Shaping a minibinder for a Pseudonocardia nucleoside hydrolase

The target is a nucleoside hydrolase from Pseudonocardia. The site combines a glycine-rich loop, neighboring strands and parts of nearby helices, and a 63-residue minibinder meets it with two helices. All structures and outcomes here come from computational predictions of the interface, and none has been measured.

Target sequence: MSTPIVIDTDPGVDDAVAIMLALASPEVEVRAITTVFGNVALESTTANAGRILALCDRADVPVAAGAARPLVHPQRERAQQWHGGDGLGGRASALPAPAAEPEARGAVETMAAVLRASAEPVTLVPIGPLTNVALLLAVHPELTSRITRIVWMGGSLGAGNTSGAAEFNAHCDPEAAHRVLTQADVPVTMVPLDLTLRCPAGPAWLDSLAGAGPRCGELAQVIAHYRAAYRARYGMDAVAVHDAVAVLEAVLPGTLRTTAMPIEVACDLGPARGATVAMPLGPGPSVQVALEADTDAVLTEILERLSRLN

Starting binder: MENPLEPLIEYMFNFFDRVIDPFEKKFAYYNIKFKLKYLLKKYPDYKDILEKALEELDEKYNR

Backbone model:
């Protein structure tokens, strides 16, 4: 029996790795892919989700477009320097076209329908900005009993990669992140940059991926732009597979070691907007912050599962 | 003096100490500095502890 999951995503090069990891993992059943703005505009993230599914012959998985913009203030930065202009490293047109139309009812109502219809509670795996998840929780509070947990790739305690103090997914919609982290009424695991930056996929990993079959070969070409961006930024021939680390926790619960703490998000318009701040004396509910893992084992598991796709 | 913030401060300083690249060190410095100032606003009863942590961060970065 597979664990039902919904992936809420803004593809994205590392989103592609994460989605394909989930599709290759028999422990989970991907019931829907919901999309959000972030790395690129919503229209591109939605088309890219469809392309990834088509590459994997999984157009049976519904795709539903969600929020095109943050809840309160406009998005300031996209991540094209990392993901290319099309969001897939310049490879979007080389992937198969989406084989199915997106769901007419959109991301929030698609998530709600999956939560209502599933025999088991569903794990939500947001690997982008939290706009859709915040809206789901606000509009359908009665469905929180149908959510096993939220496993979010986002935030940081020590690292930052956007605006100095903030991680990109949190920075894209700080008000949504604050809402989810402080008022979800379900278990939340935050998988932050602090951990995901310690999971670099190096040349041997990337070469093995490129040789693991046609789907992995195409994924390796999607990664090539991202790999070049990491070399330019960090002077290293490796990439962080941020979103896949979070998806792996959903696939194999307990892979990441967590510490419970309340988290706030800075929502002022200052230079640290989007910063996720540990509040050990705060009154809010604790978030499970994933700070430790056997990072070599994480990378090995990701590659082995992706290699199954052939 | 008891310091219930100490594990968090220690985590952030250990993270900062591990950063080697000067560009990434600058990001880590400002990230941690902001978070210590945020805590200072939220926990005024821990002012002495948090101001000491801010001074130590400045010393580590400017060394």
């Amino acid at each position: 029996m597979s664990t039902p999951i919904v992936i809420d995503t803004d593809p994205g090069v590392d989103d592609a790795v994460a989605i394909m990891l989930a599709l290759a993992s028999p422990e989970v059943e991907v019931r829907a892919i919901t999309t959000v703005f972030g790395n690129v505009a919503l229209e591109s993230t939605t088309a890219n989700a469809g392309r990834i599914l088509a590459l994997c012959d999984r157009a049976d998985v519904p795709v539903a477009a969600g929020a095109a913009r943050p809840l309160v203030h406009p998005q300031r930065e996209r991540a094209q320097q990392w993901h290319g202009g099309d969001g897939l490293g310049g490879r979007a047109s080389a992937l198969p076209a989406p084989a199915a139309e997106p769901e007419a009812r959109g991301a929030v109502e698609t998530m709600a329908a999956v939560l209502r219809a599933s025999a088991e509670p569903v794990t939500l795996v947001p690997i982008g900005p939290l706009t859709n998840v915040a809206l789901l929780l606000a509009v359908h509070p009665e469905l929180t009993s149908r959510i096993t947990r939220i496993v979010w790739m986002g935030g940081s305690l020590g690292a930052g990669n956007t605006s100095g103090a903030a991680e990109f997914n949190a920075h894209c919609d700080p008000e949504a992140a604050h809402r989810v982290l402080t008022q979800a009424d379900v278990p939340v695991t935050m998988v932050p940059l602090d951990l995901t930056l310690r999971c670099p996929a190096g040349p041997a990993w990337l070469d093995s991926l490129a040789g693991a079959g046609p789907r992995c070969g195409e994924l390796a070409q999607v990664i090539a732009h991202y790999r070049a961006a990491y070399r330019a930024r960090y002077g290293m021939d490796a990439v962080a597979v941020h979103d896949a680390v979070a998806v792996l926790e959903a696939v194999l619960p307990g892979t990441l070691r967590t510490t419970a703490m309340p988290i706030e998000v800075a929502c002022d318009l200052g230079p640290a907007r989007g910063a996720t701040v540990a509040m050990p004396l705060g009154p809010g509910p604790s978030v499970q912050v994933a700070l430790e893992a056997d990072t070599d084992a994480v990378l090995t598991e990701i590659l082995e599962r992706l290699s199954r796709l052939n | 003096m008891e310091n219930p913030l100490e594990p968090l401060i220690e985590y952030m300083f250990n993270f900062f100490d591990r950063v080697i690249d000067p560009f990434e060190k600058k990001f880590a410095y400002y990230n941690i500095k902001f978070k210590l100032k945020y805590l200072l606003k939220k926990y005024p009863d821990y002012k002495d502890i948090l101001e000491k942590a801010l001074e130590e961060l400045d010393e580590k970065y400017n060394r």

Every swap is made in the binder, and residues numbered above 63 belong to the target.

Problem: K42, on the second helix, forms a salt bridge with target E264 and rests against M279. What is the expected binding outcome of K42R?

Solution: Probably improved binding, so this becomes the best design so far. Arginine keeps both contacts, and binder Y38 now also leans on E264. The broader charged group may suit the carboxylate better.

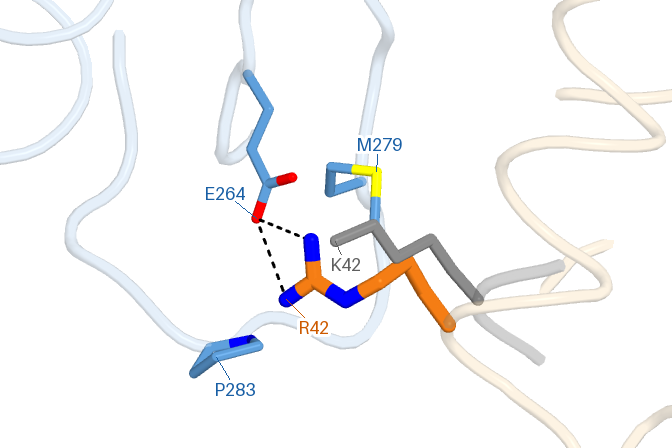
K42R beside target E264 and M279, with the old side chain gray, the new one orange and target residues blue. Throughout, dashed lines are the polar contacts of just the one model drawn; some don't hold up in repeat predictions, and the text doesn't count them.

Problem: F27, also on the second helix, touches target G164. How does F27V compare with the best design so far?

Solution: It probably matches it, and is not kept. Valine still reaches G164, suggesting that the large ring adds little.

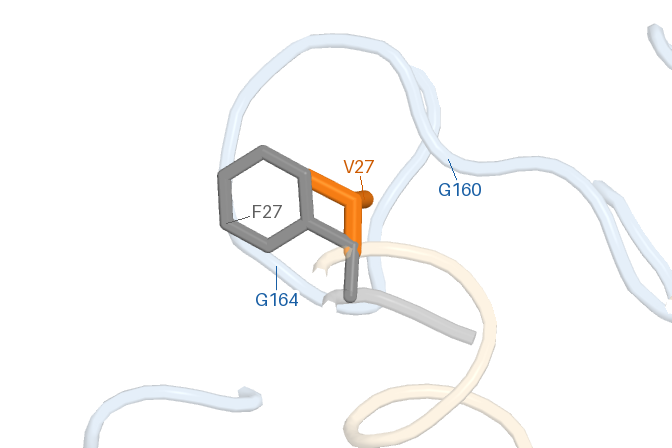
F27V near target G160 and G164.

Problem: Y43, just past the second helix, lies against target M279 and L281 and hydrogen-bonds to the backbone of L281 and G282. Does Y43F weaken or strengthen the association?

Solution: It is predicted to weaken it, so tyrosine stays. Phenylalanine preserves the packing but loses the hydrogen bonds, which points to the hydroxyl as useful.

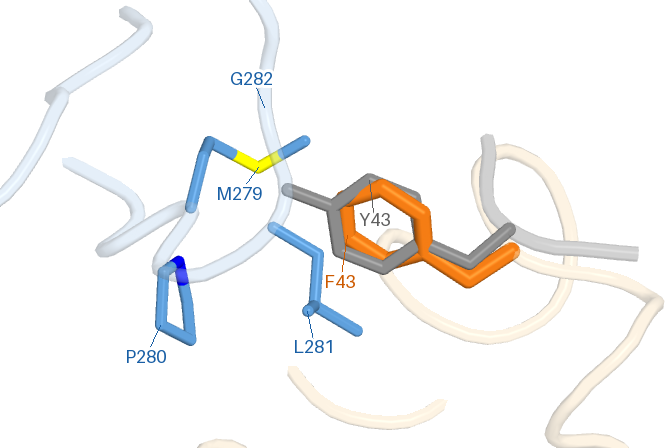
Y43F with target residues M279 through G282.

Problem: On the first helix, L5 touches target P280 and L281, and L8 touches A278 and P280. On the second, L39 meets M279. What is the expected outcome of L5R+L8E+L39I?

Solution: Probably greatly diminished binding, and the candidate is dropped. It cannot be placed reliably on the target. Bringing charges to a nonpolar patch is a plausible cause, though no single swap can be blamed.

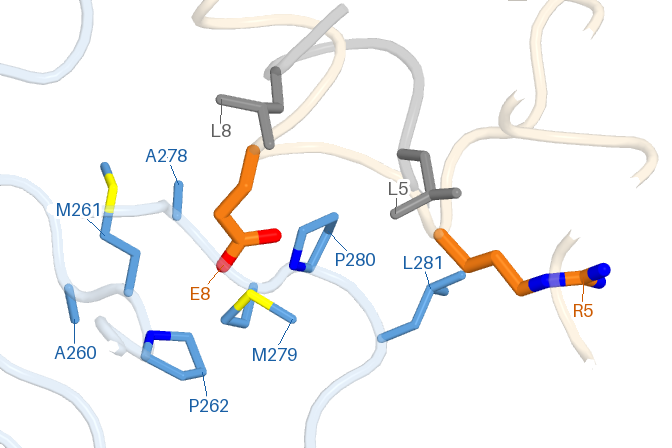
L5R and L8E near target A278, P280 and L281.

Problem: In the current model, E24 on the second helix only grazes target Y234. How does E24Q compare with the best design so far?

Solution: It probably performs about equally, and glutamate stays. Glutamine makes the same faint contact, so the charge seems dispensable in this setting.

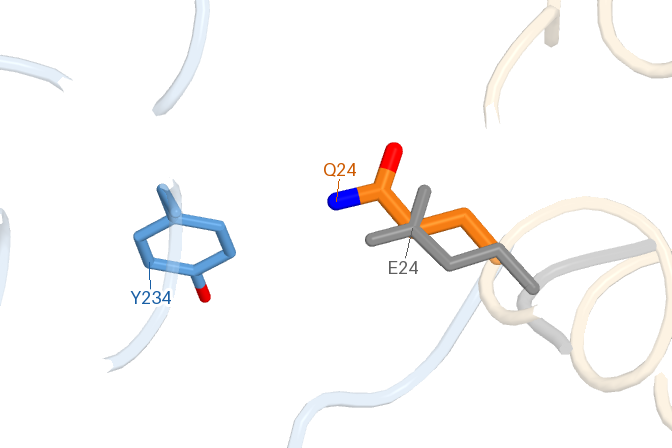
E24Q beside target Y234.

Problem: F15, on the first helix, covers target G158 and A159. Does F15L weaken or strengthen the association?

Solution: It probably weakens it, and is set aside. Leucine touches D194 instead, while binder Y11 loses its hydrogen bond to that residue. A flat ring may cover the small loop residues better.

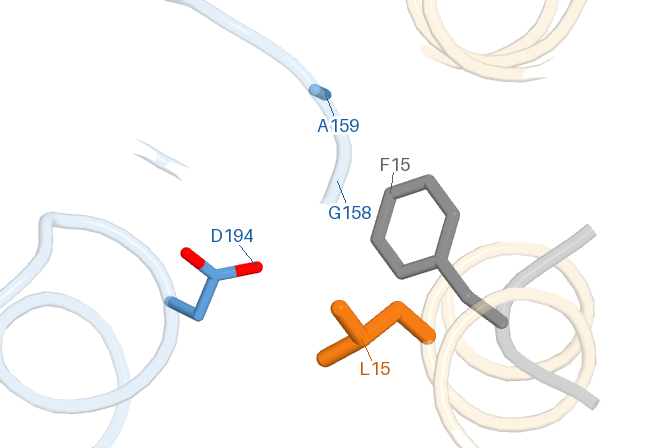
F15L with target G158, A159 and D194.

Problem: On the second helix, N31 touches target A165, while K35 hydrogen-bonds to the L157 backbone and lies along V277. Y43 holds the loop around L281. What is the expected outcome of N31F+K35T+Y43F?

Solution: Probably much poorer binding, so none is kept. No dependable binding arrangement emerges. Y43F alone cost less, which suggests that one or both of the other swaps add to the loss.

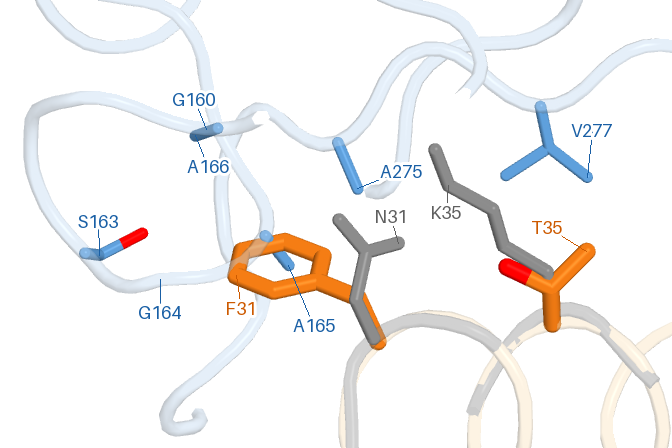
N31F and K35T, laid onto the earlier design's pose, near target G164, A165 and V277.

Problem: Y11, on the first helix, sits against target L157 and L291 and hydrogen-bonds to D194. How does Y11L compare with the best design so far?

Solution: It probably underperforms and is discarded. Leucine keeps both nonpolar contacts but cannot make the hydrogen bond, a likely cost. Binder R18 also ends up near the similarly charged target R198.

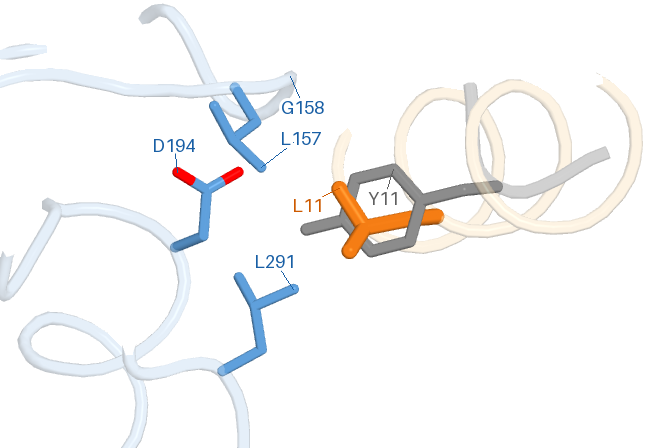
Y11L among target L157, D194 and L291.

Problem: F34, on the second helix, rests on target A266, A272 and A275. Does F34K weaken or strengthen the association?

Solution: It is predicted to weaken it severely, so F34 remains. The model finds no convincing placement. These alanines presumably favor a broad nonpolar partner and offer nothing to a charge.

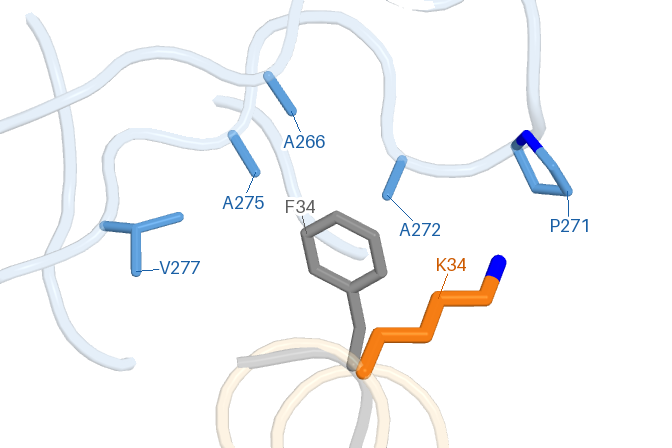
F34K, laid onto the earlier design's pose, by target A266, A272 and A275.

Problem: Y43 both packs against the target's M279 and L281 and bonds to the nearby backbone. What is the expected outcome of Y43H?

Solution: Probably diminished binding, and it is not adopted. Histidine retains only the L281 contact. Although polar, it is likely too short to reach tyrosine's backbone partners.

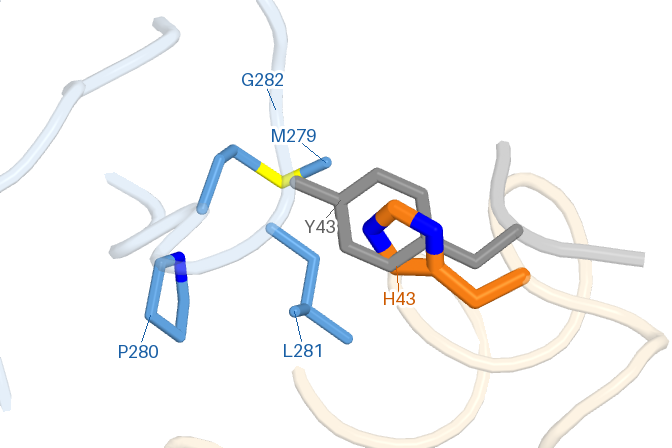
Y43H with target M279, L281 and G282.

Problem: F34 covers the target's alanine patch. Y38 hydrogen-bonds to E264 and touches V277 and M279, and R42 pairs with E264. How does F34L+Y38N+R42K compare with the best design so far?

Solution: It probably falls far short and is dropped. Its position on the target becomes uncertain. Lysine at 42 was tolerated in the starting binder, so losing the two rings is the likelier explanation, though their shares are unknown.

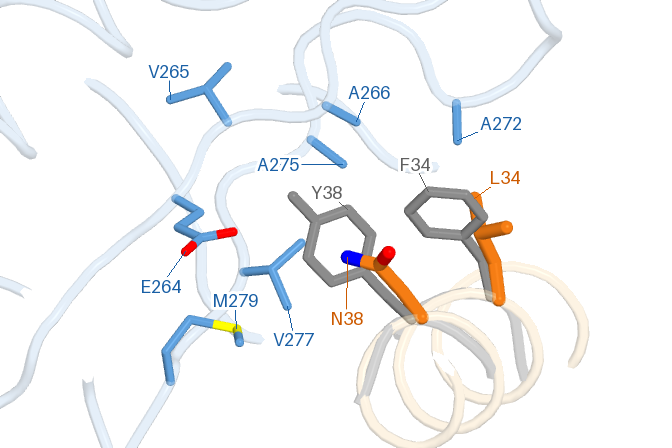
F34L and Y38N, laid onto the earlier design's pose, near target E264, A275 and V277.

Problem: M1 has no lasting target contact, P4 on the first helix touches L281, and F27 touches G164. Does M1E+P4K+F27K weaken or strengthen the association?

Solution: It probably strengthens it, and all three swaps join the best design so far. E1 makes no consistent contact, K4 touches P280, and K27 sits near the positive R233. These contacts do not explain the gain, and no swap can be credited alone.

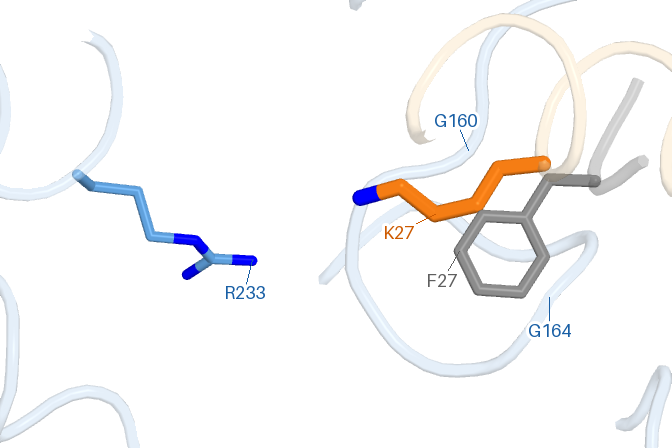
F27K near target G164 and R233.

Problem: K35 now hydrogen-bonds to the backbone of target S156, L157 and T276, and packs against L157 and V277. What is the expected outcome of K35E?

Solution: Probably a large loss of binding, so lysine stays. No trustworthy complex is predicted. Lysine can donate hydrogen bonds to backbone carbonyls, whereas glutamate would likely repel them.

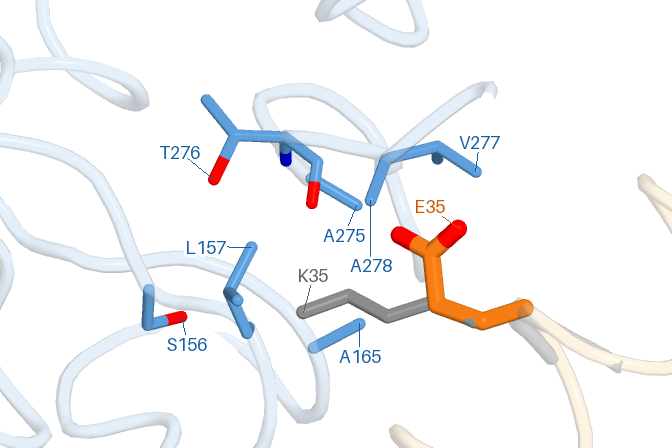
K35E, laid onto the earlier design's pose, among target S156, L157 and T276.

Problem: R42 pairs with target E264 and touches M279. How does R42Y compare with the best design so far?

Solution: It probably underperforms, so arginine remains. Tyrosine keeps the M279 contact, but the salt bridge disappears, as does binder Y38's hydrogen bond to E264. Positive charge appears to matter here.

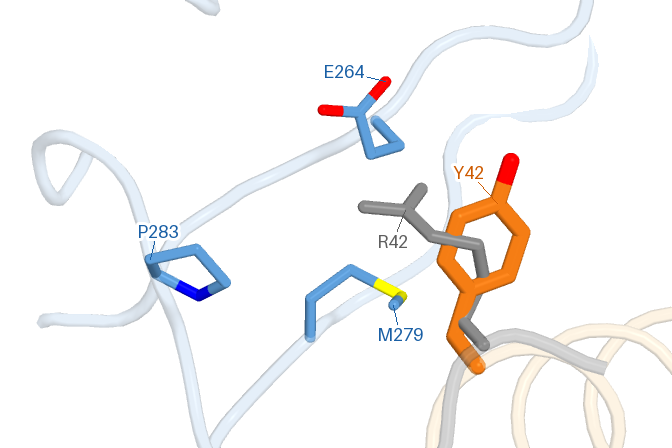
R42Y beside target E264 and M279.

Problem: N31 now hydrogen-bonds to the backbone of target G158 and A159, R42 pairs with E264, and Y43 bonds to the backbone of M279, L281 and G282. Does N31L+R42Q+Y43L weaken or strengthen the association?

Solution: It is expected to weaken it greatly and is discarded. The candidate has no reliable docking position. Removing several polar anchors together is a likely reason, but their effects cannot be separated.

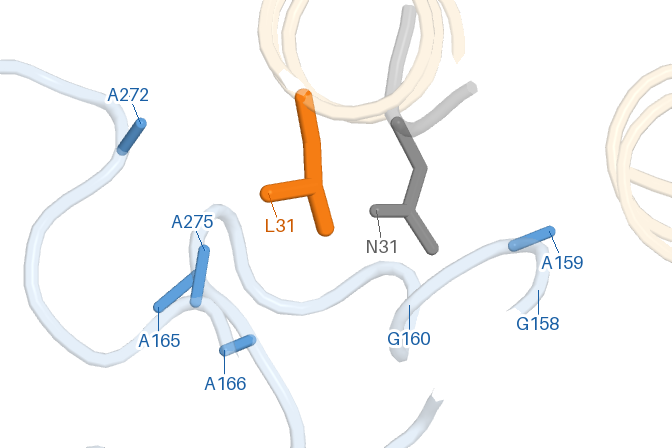
N31L near target G158, A159 and A165.

Problem: Y11 spans target L157 and L291 while bonding to D194. What is the expected outcome of Y11D?

Solution: Probably diminished binding, so Y11 stays. Aspartate holds no stable contact, and binder F15 slips off G158. Together with Y11L, this suggests the position benefits from both nonpolar bulk and a hydrogen-bond donor.

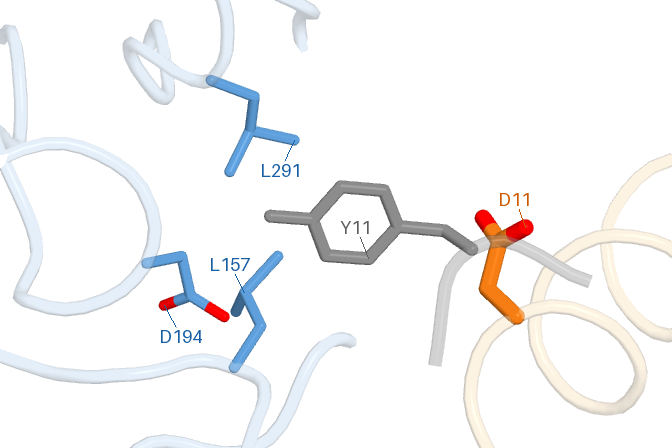
Y11D with target L157, D194 and L291.

Problem: P7, on the first helix, makes no regular contact with the target. How does P7F compare with the best design so far?

Solution: It probably outperforms it and is kept. Phenylalanine reaches L291, and binder Y11 gains a hydrogen bond to that residue's backbone. Binder M12 and I32 also meet L157 and G158, respectively, while K4 leaves P280. The added packing likely helps, and removing proline may steady the helix.

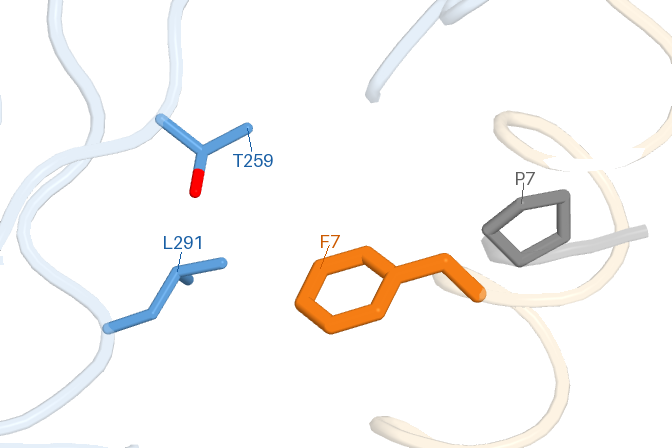
P7F near target T259 and L291.

The best design overall carries M1E+P4K+P7F+F27K+K42R. It is predicted to bind far better than the starting binder, with a confidently modelled interface.

Final binder: EENKLEFLIEYMFNFFDRVIDPFEKKKAYYNIKFKLKYLLKRYPDYKDILEKALEELDEKYNR

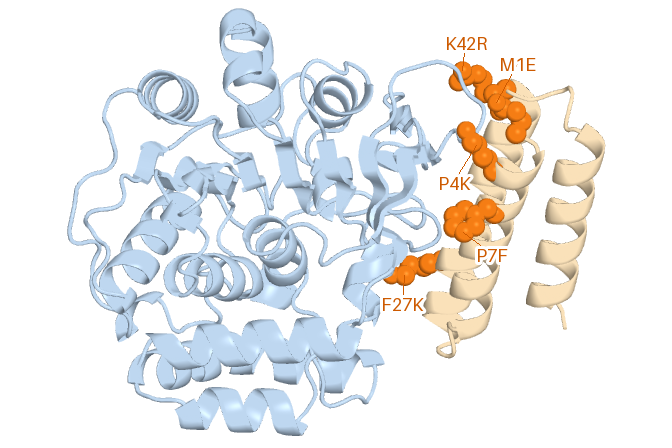
The final complex, with the target pale blue, the binder pale orange and side chains that differ from the start as orange spheres.

For this target, the predictions favor aromatic side chains over its nonpolar surfaces: binder F7 and Y11 at L291, F15 on G158 and A159, and F34 on the alanine patch. They also favor precise polar partners, with K35 and the Y43 hydroxyl reaching the target's backbone and a positive residue at 42, preferably arginine, facing E264. L5, L8, N31, Y38 and L39 look worth keeping, though they were changed only in groups. Positions 24 and 27 appear more forgiving. The predictions argue against placing a charge at 34, reversing the charge at 35, removing it at 42, or trimming the aromatic side chains at 11, 15 and 43.